Scientist: The target is the oxalurate catabolism protein HpxZ from Burkholderiales.

Target sequence: MSVINRPDVLAEVDAVFDAYEQALVTNDVAVLDKLFFDSPNTLRYGATENLYGYEAIRAFRAARPGKGLARTVTARVVTAYGDSFAVTHIEFRREGDPRIGRQTQTWVKMPEGWRVVSAHVSWMEG

Starting minibinder: LPPLSPDGREVYARFRRILERDGRAIARFFAEKAIRQLGNEDLRDYFARALEERRRRHHPADDDR

Backbone model:
Amino acid sequence: MSVINRPDVLAEVDAVFDAYEQALVTNDVAVLDKLFFDSPNTLRYGATENLYGYEAIRAFRAARPGKGLARTVTARVVTAYGDSFAVTHIEFRREGDPRIGRQTQTWVKMPEGWRVVSAHVSWMEG
Amino acid sequence: LPPLSPDGREVYARFRRILERDGRAIARFFAEKAIRQLGNEDLRDYFARALEERRRRHHPADDDR
Repeated sequence: MSVINRPDVLAEVDAVFDAYEQALVTNDVAVLDKLFFDSPNTLRYGATENLYGYEAIRAFRAARPGKGLARTVTARVVTAYGDSFAVTHIEFRREGDPRIGRQTQTWVKMPEGWRVVSAHVSWMEG
Repeated sequence: LPPLSPDGREVYARFRRILERDGRAIARFFAEKAIRQLGNEDLRDYFARALEERRRRHHPADDDR
């Protein structure tokens, strides 16, 4: 049975997630592209779009406006199973929007580092 | 720099692998977690030196501007 939430593994996942959040709010596309796993099996369900494969995700991110990405993370849960699998959950808010954003990302530790292999973003009423 | 404990060496080796494979920004976040969450205050100067050395290798002096 895999050890849940080894502190050293959590520190690694927390670090890549901090890098992800910083890149998102500053629209650092190079870092965002790096942190998703380059595979046709990687997928992202966004609030209004379904993206199948790394290339679709990269193209969507490149076409997305750079403004309006700021958000405040109001809750964060990171759970690691063993040394190479983790799930991150956040709740977030955007200025002037009464809704609560929710984002789940599945992370796998690849030879090149931790990468997102699946992502889901949704809104619920505030 | 003072010699590292066995635990410190292991954490620093992990930091070095992250720095090599994921780059300076991710390694800096890991260094923060190592200090704050893992208790490796003894690594602060080691982290700072490695991050600055990496920055200099990838960003030559600015006097050419």

Colleague: All structures and outcomes here are computed predictions, unconfirmed by experiment.

Scientist: The first round is p.Lys33Trp. Binder Lys33 rests against target Ala11 and Asp14 and forms a salt bridge with Asp18, near the like-charged Arg76. Would the edit raise or lower binding?

Colleague: Lower it sharply, the prediction says. No reliable pose emerges. Tryptophan may be too bulky, and it cannot pair charges with Asp18.

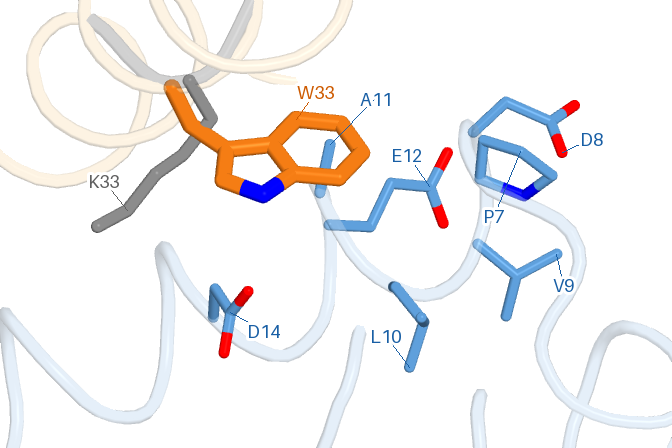
The p.Lys33Trp variant on the earlier pose, old side chain gray and new orange, with target residues including Ala11 and Asp14 in blue. The close-ups each come from a single predicted structure, whose polar contacts are dashed; the text follows the consensus of the predictions, so the two can differ.

Scientist: Binder Phe29 lies against target Ala15, Asp18, Ala19 and Gln22. Is p.Phe29Ala a poorer binder than the start?

Colleague: Yes, it is predicted to be far poorer, and its placement is uncertain. This design probably depends on the ring's broad contact.

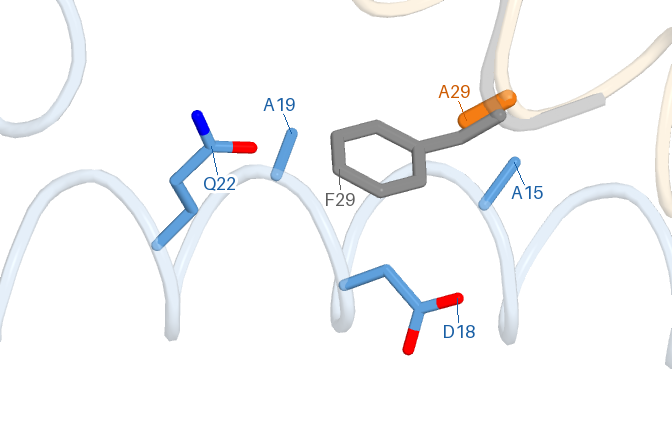
The p.Phe29Ala site with target Ala15, Asp18, Ala19 and Gln22.

Scientist: Binder Gln37 hydrogen-bonds to target Asp14. Might p.Gln37Met bind more poorly?

Colleague: No, it is expected to bind better, and it becomes the current lead. Methionine nestles against target Leu10, Ala11 and Asp14, while binder Arg21 loses its hydrogen bond to the target's Pro111 backbone. Wider nonpolar contact plausibly outweighs the lost bonds.

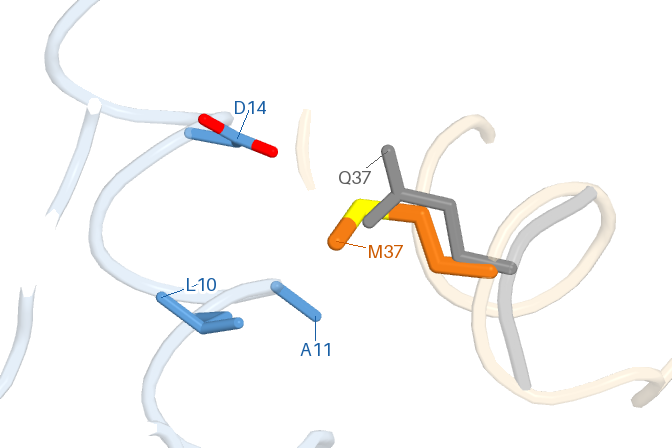
The p.Gln37Met site with target Leu10, Ala11 and Asp14.

Scientist: Then p.Met37Gly removes that side chain from target Leu10, Ala11 and Asp14. What is your estimate for binding?

Colleague: Greatly weakened, by this estimate, with no dependable pose. Glycine offers no side chain to pack and may also loosen the binder's second helix.

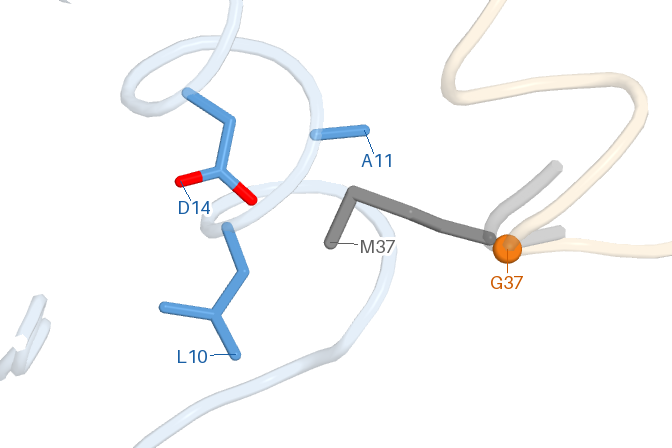
The p.Met37Gly site with target Leu10, Ala11 and Asp14.

Scientist: Binder Lys33 now touches target Ala11, Asp14 and Ala15, still pairing with Asp18. Tell me whether p.Lys33Tyr affects binding.

Colleague: It seems to: predicted binding falls steeply, and the binder cannot be placed reliably. As with tryptophan, a neutral ring seems a poor substitute for a flexible, positive side chain.

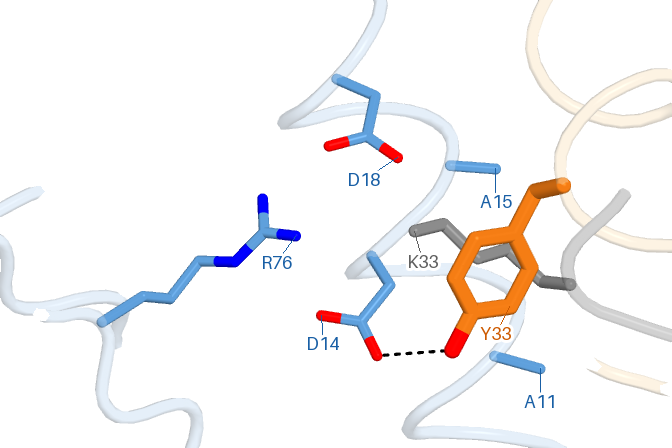
The p.Lys33Tyr site with target Ala11, Asp14, Ala15, Asp18 and Arg76.

Scientist: Binder Arg36, in the second helix, and Asn40, in a loop, make no lasting target contact. Would p.Arg36Glu + p.Asn40Arg raise or lower binding?

Colleague: Raise it, as modelled, so both edits join Met37 in the current lead. Neither new residue holds the target, but binder Asp22 gains a salt bridge with target Lys34. The effect may be indirect, and neither edit can be credited alone.

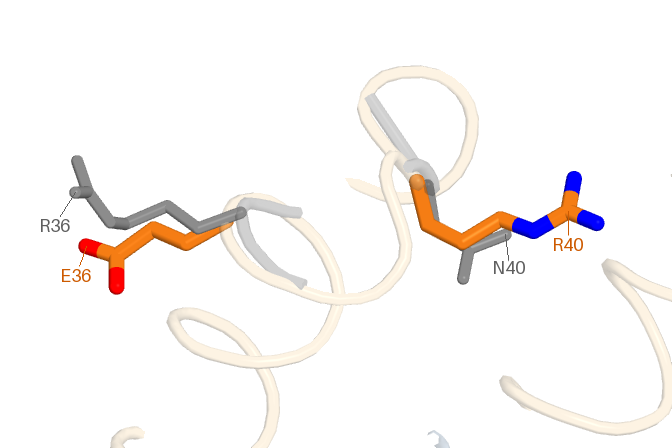
The p.Arg36Glu + p.Asn40Arg sites, with no target residue near enough to draw.

Scientist: Binder Ile18, in the first helix, just grazes target Glu12. Is p.Ile18Val a poorer binder than the current lead?

Colleague: Yes, much poorer in the prediction. Valine makes no stable contact, binder Arg14 stops packing against Glu12, and the new bridge to target Lys34 disappears. Binder Arg21 regains target Pro111 and binder Phe30 reaches target Ala15, without compensating. Isoleucine may help position its neighbours.

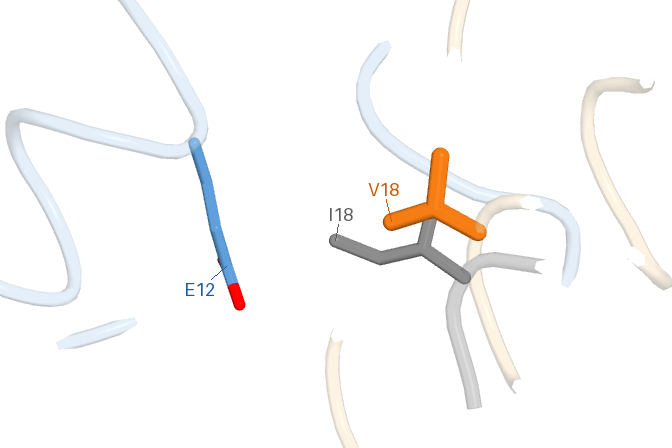
The p.Ile18Val site with target Glu12.

Scientist: Binder Leu38 sits against target Pro7, Asp8 and Ala11. Might p.Leu38Val bind more poorly?

Colleague: Yes, far poorer binding is expected. Valine keeps only Pro7, probably lacking the reach to cover the patch. The bridge to target Lys34 also goes, although binder Arg21 and Ile26 pick up target Pro111 and Ala19, respectively.

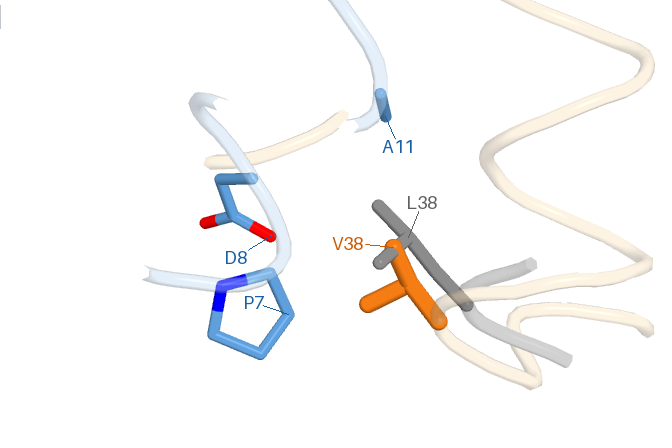
The p.Leu38Val site with target Pro7, Asp8 and Ala11.

Scientist: In p.Ile18Val + p.Phe29Tyr, the old isoleucine brushes target Glu12 and the old ring covers Ala15, Asp18, Ala19 and Gln22. Is binding strengthened, weakened or preserved?

Colleague: Greatly weakened, by this estimate. Binder Val18 has no lasting contact, Tyr29 keeps the ring's partners except Gln22, and the bridge to target Lys34 is lost. Since p.Ile18Val alone is very costly, tyrosine's own effect is unclear.

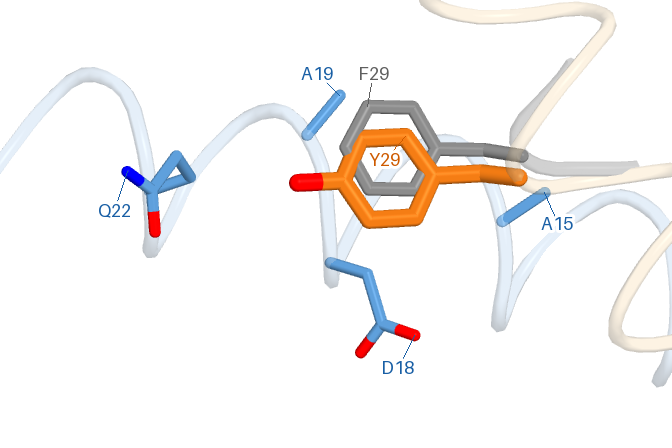
The p.Phe29Tyr site with target Ala15, Asp18, Ala19 and Gln22.

Scientist: Binder Ala25, in the second helix, has no consistent partner on the target. Tell me whether p.Ala25Leu affects binding.

Colleague: It seems to: predicted binding improves, and the edit enters the current lead. Leucine reaches target Val31, likely extending the interface with a hydrophobic contact that alanine is too short to make.

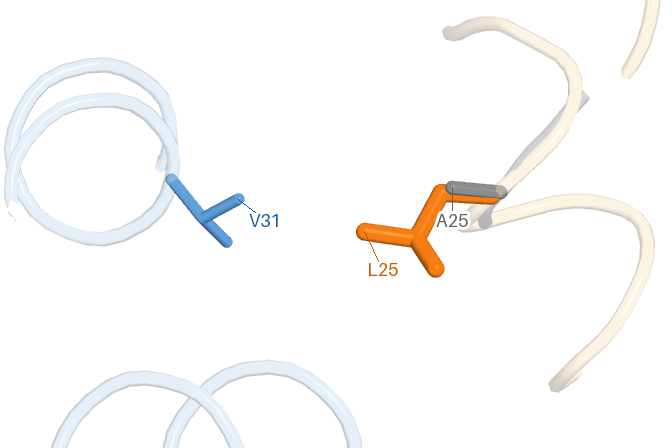
The p.Ala25Leu site with target Val31.

Scientist: Binder Asp22, in the first helix, forms salt bridges with target Lys34 and Arg115, plus a backbone hydrogen bond with Lys34. Would p.Asp22Glu raise or lower binding?

Colleague: Lower it, as modelled. Glutamate keeps the hydrogen bond and the Arg115 bridge but loses the Lys34 bridge. The charge is unchanged, so the shorter aspartate probably fits the two partners better.

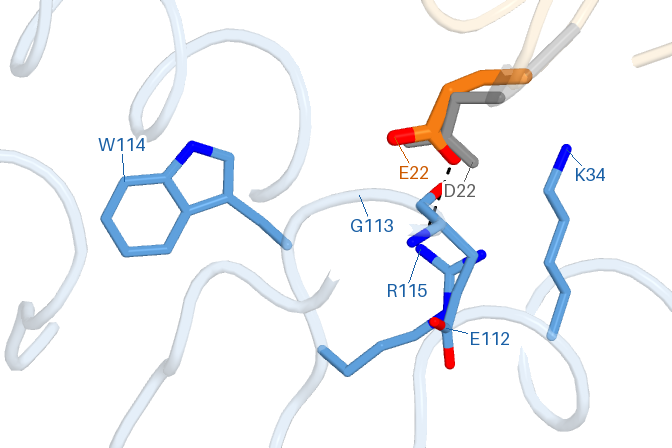
The p.Asp22Glu site with target residues including Lys34 and Arg115.

Scientist: With Leu25 present, binder Leu38 still meets target Pro7, Asp8 and Ala11. Is p.Leu38Val a poorer binder here?

Colleague: Yes, it is again predicted to be far poorer. Valine only skims all three, which supports a need for leucine's length.

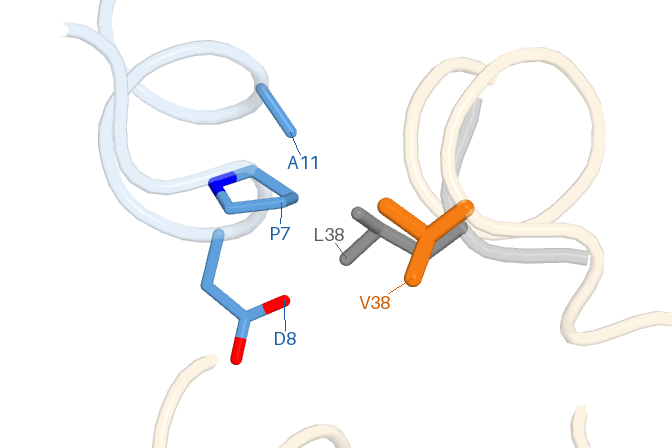
The p.Leu38Val site with target Pro7, Asp8 and Ala11.

Scientist: Binder Leu25 leans on target Val31. Might p.Leu25Asn bind more poorly?

Colleague: Yes, poorer binding is expected. Asparagine leaves Val31 and only brushes target Gln22. A polar amide is presumably a poor match for valine's hydrocarbon.

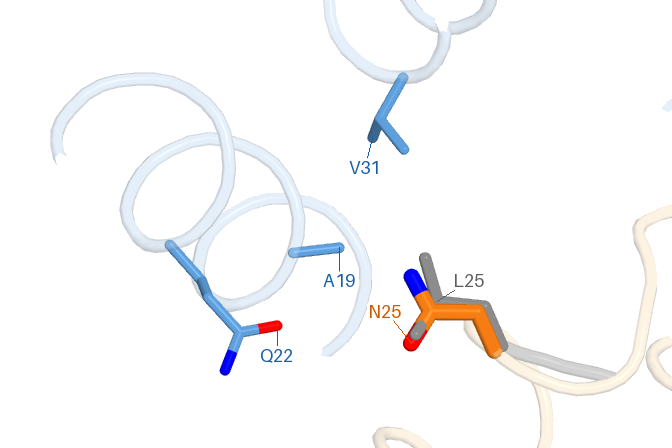
The p.Leu25Asn site with target Ala19, Gln22 and Val31.

Scientist: Binder Lys33 retains its contacts with target Ala11, Asp14, Ala15 and Asp18. What is your estimate for p.Lys33Tyr on the current lead?

Colleague: Binding is computed to weaken greatly, again without a trustworthy pose. The gains elsewhere apparently cannot make up for losing lysine.

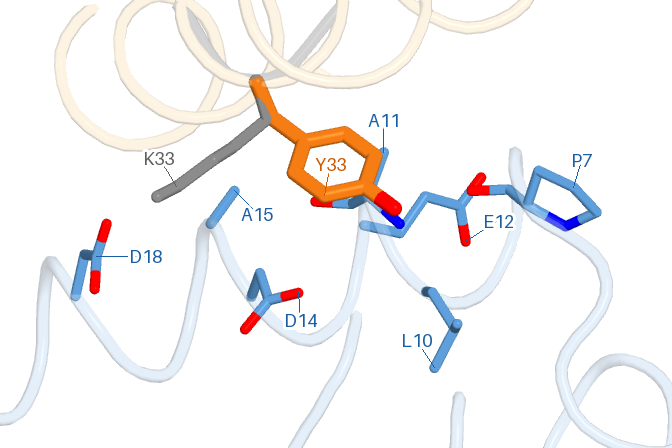
The p.Lys33Tyr variant on the earlier pose, with target residues including Ala11, Asp14, Ala15 and Asp18.

Scientist: Binder Phe29 still covers target Ala15, Asp18, Ala19 and Gln22. Tell me whether p.Phe29Ala affects binding now.

Colleague: It doesn't appear to: predicted binding is about the same, and the current lead keeps Phe29. Alanine touches only Ala15. The edits carried forward since the second round may make the ring less necessary, though the contacts don't establish why.

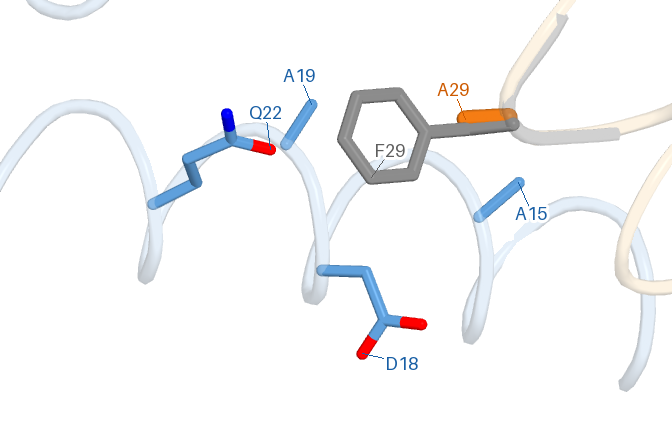
The p.Phe29Ala site with target Ala15, Asp18, Ala19 and Gln22.

Scientist: Binder Asp64, in the tail loop, makes no regular target contact. Would p.Asp64His raise or lower binding?

Colleague: Neither; modelled binding is roughly unchanged, so the current lead stands. Histidine also finds no lasting partner, which probably explains the tolerance.

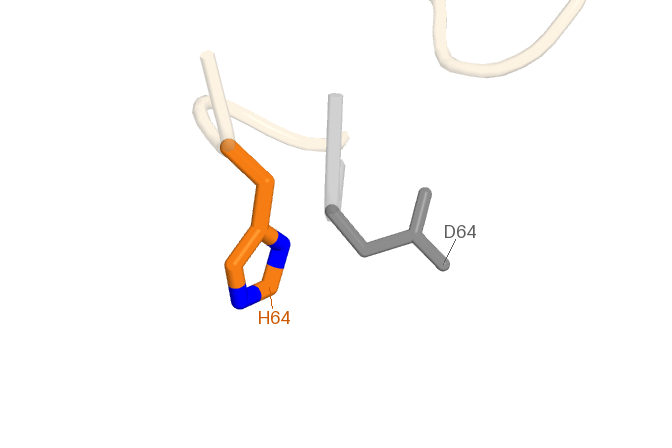
The p.Asp64His site, with the old binder laid onto the new pose and no target residue near enough to draw.

Scientist: Binder Lys33 lies along target Ala11, Asp14 and Ala15 and bridges to Asp18. Is p.Lys33Gln a poorer binder than the current lead?

Colleague: Yes, far poorer by prediction. Glutamine keeps those packing partners, but a hydrogen bond to Asp18 replaces the salt bridge. All three replacements tried here lack positive charge, which suggests that the charge matters even when bulk is no obstacle.

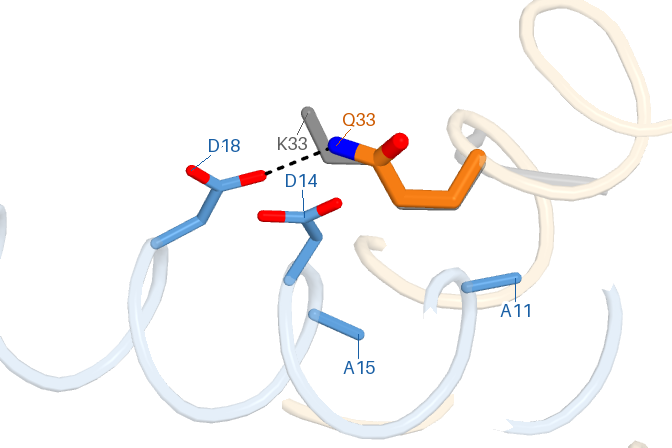
The p.Lys33Gln site with target Ala11, Asp14, Ala15 and Asp18.

Scientist: Which design ranks highest overall?

Colleague: The one carrying p.Ala25Leu + p.Arg36Glu + p.Gln37Met + p.Asn40Arg. It is predicted to bind far better than the start, with a confidently modelled interface.

Its sequence: LPPLSPDGREVYARFRRILERDGRLIARFFAEKAIEMLGREDLRDYFARALEERRRRHHPADDDR

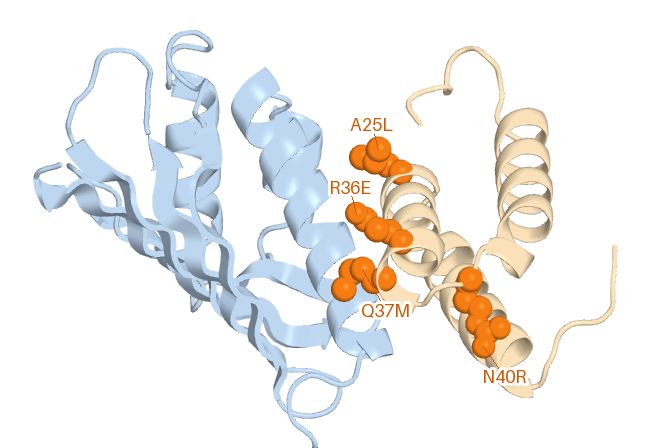
The final complex, target pale blue and binder pale orange, with side chains that differ from the start as orange spheres.

Scientist: What does this target want from a binder?

Colleague: The predictions favor a helix with nonpolar side chains long enough to reach the target's surface: binder Leu25 on target Val31, Met37 on target Leu10 and Ala11, and Leu38 on target Pro7, Asp8 and Ala11. Binder Phe29 and Phe30 add packing, though Phe29 is dispensable in the best design and Phe30 is untested.

They also favor well-placed charges: binder Lys33 opposite target Asp18, and the short Asp22 between target Lys34 and Arg115. Binder Arg14, also untested, pairs with target Asp8 and Glu12. Binder Ile18 and the Glu36 and Arg40 combination are worth keeping despite little direct contact.

On the binder, the predictions argue against aromatic rings or glutamine at 33, glycine at 37, valine at 18 or 38, asparagine at 25 and glutamate at 22. Even an edit that keeps the chemistry can be costly when it changes a side chain by one carbon.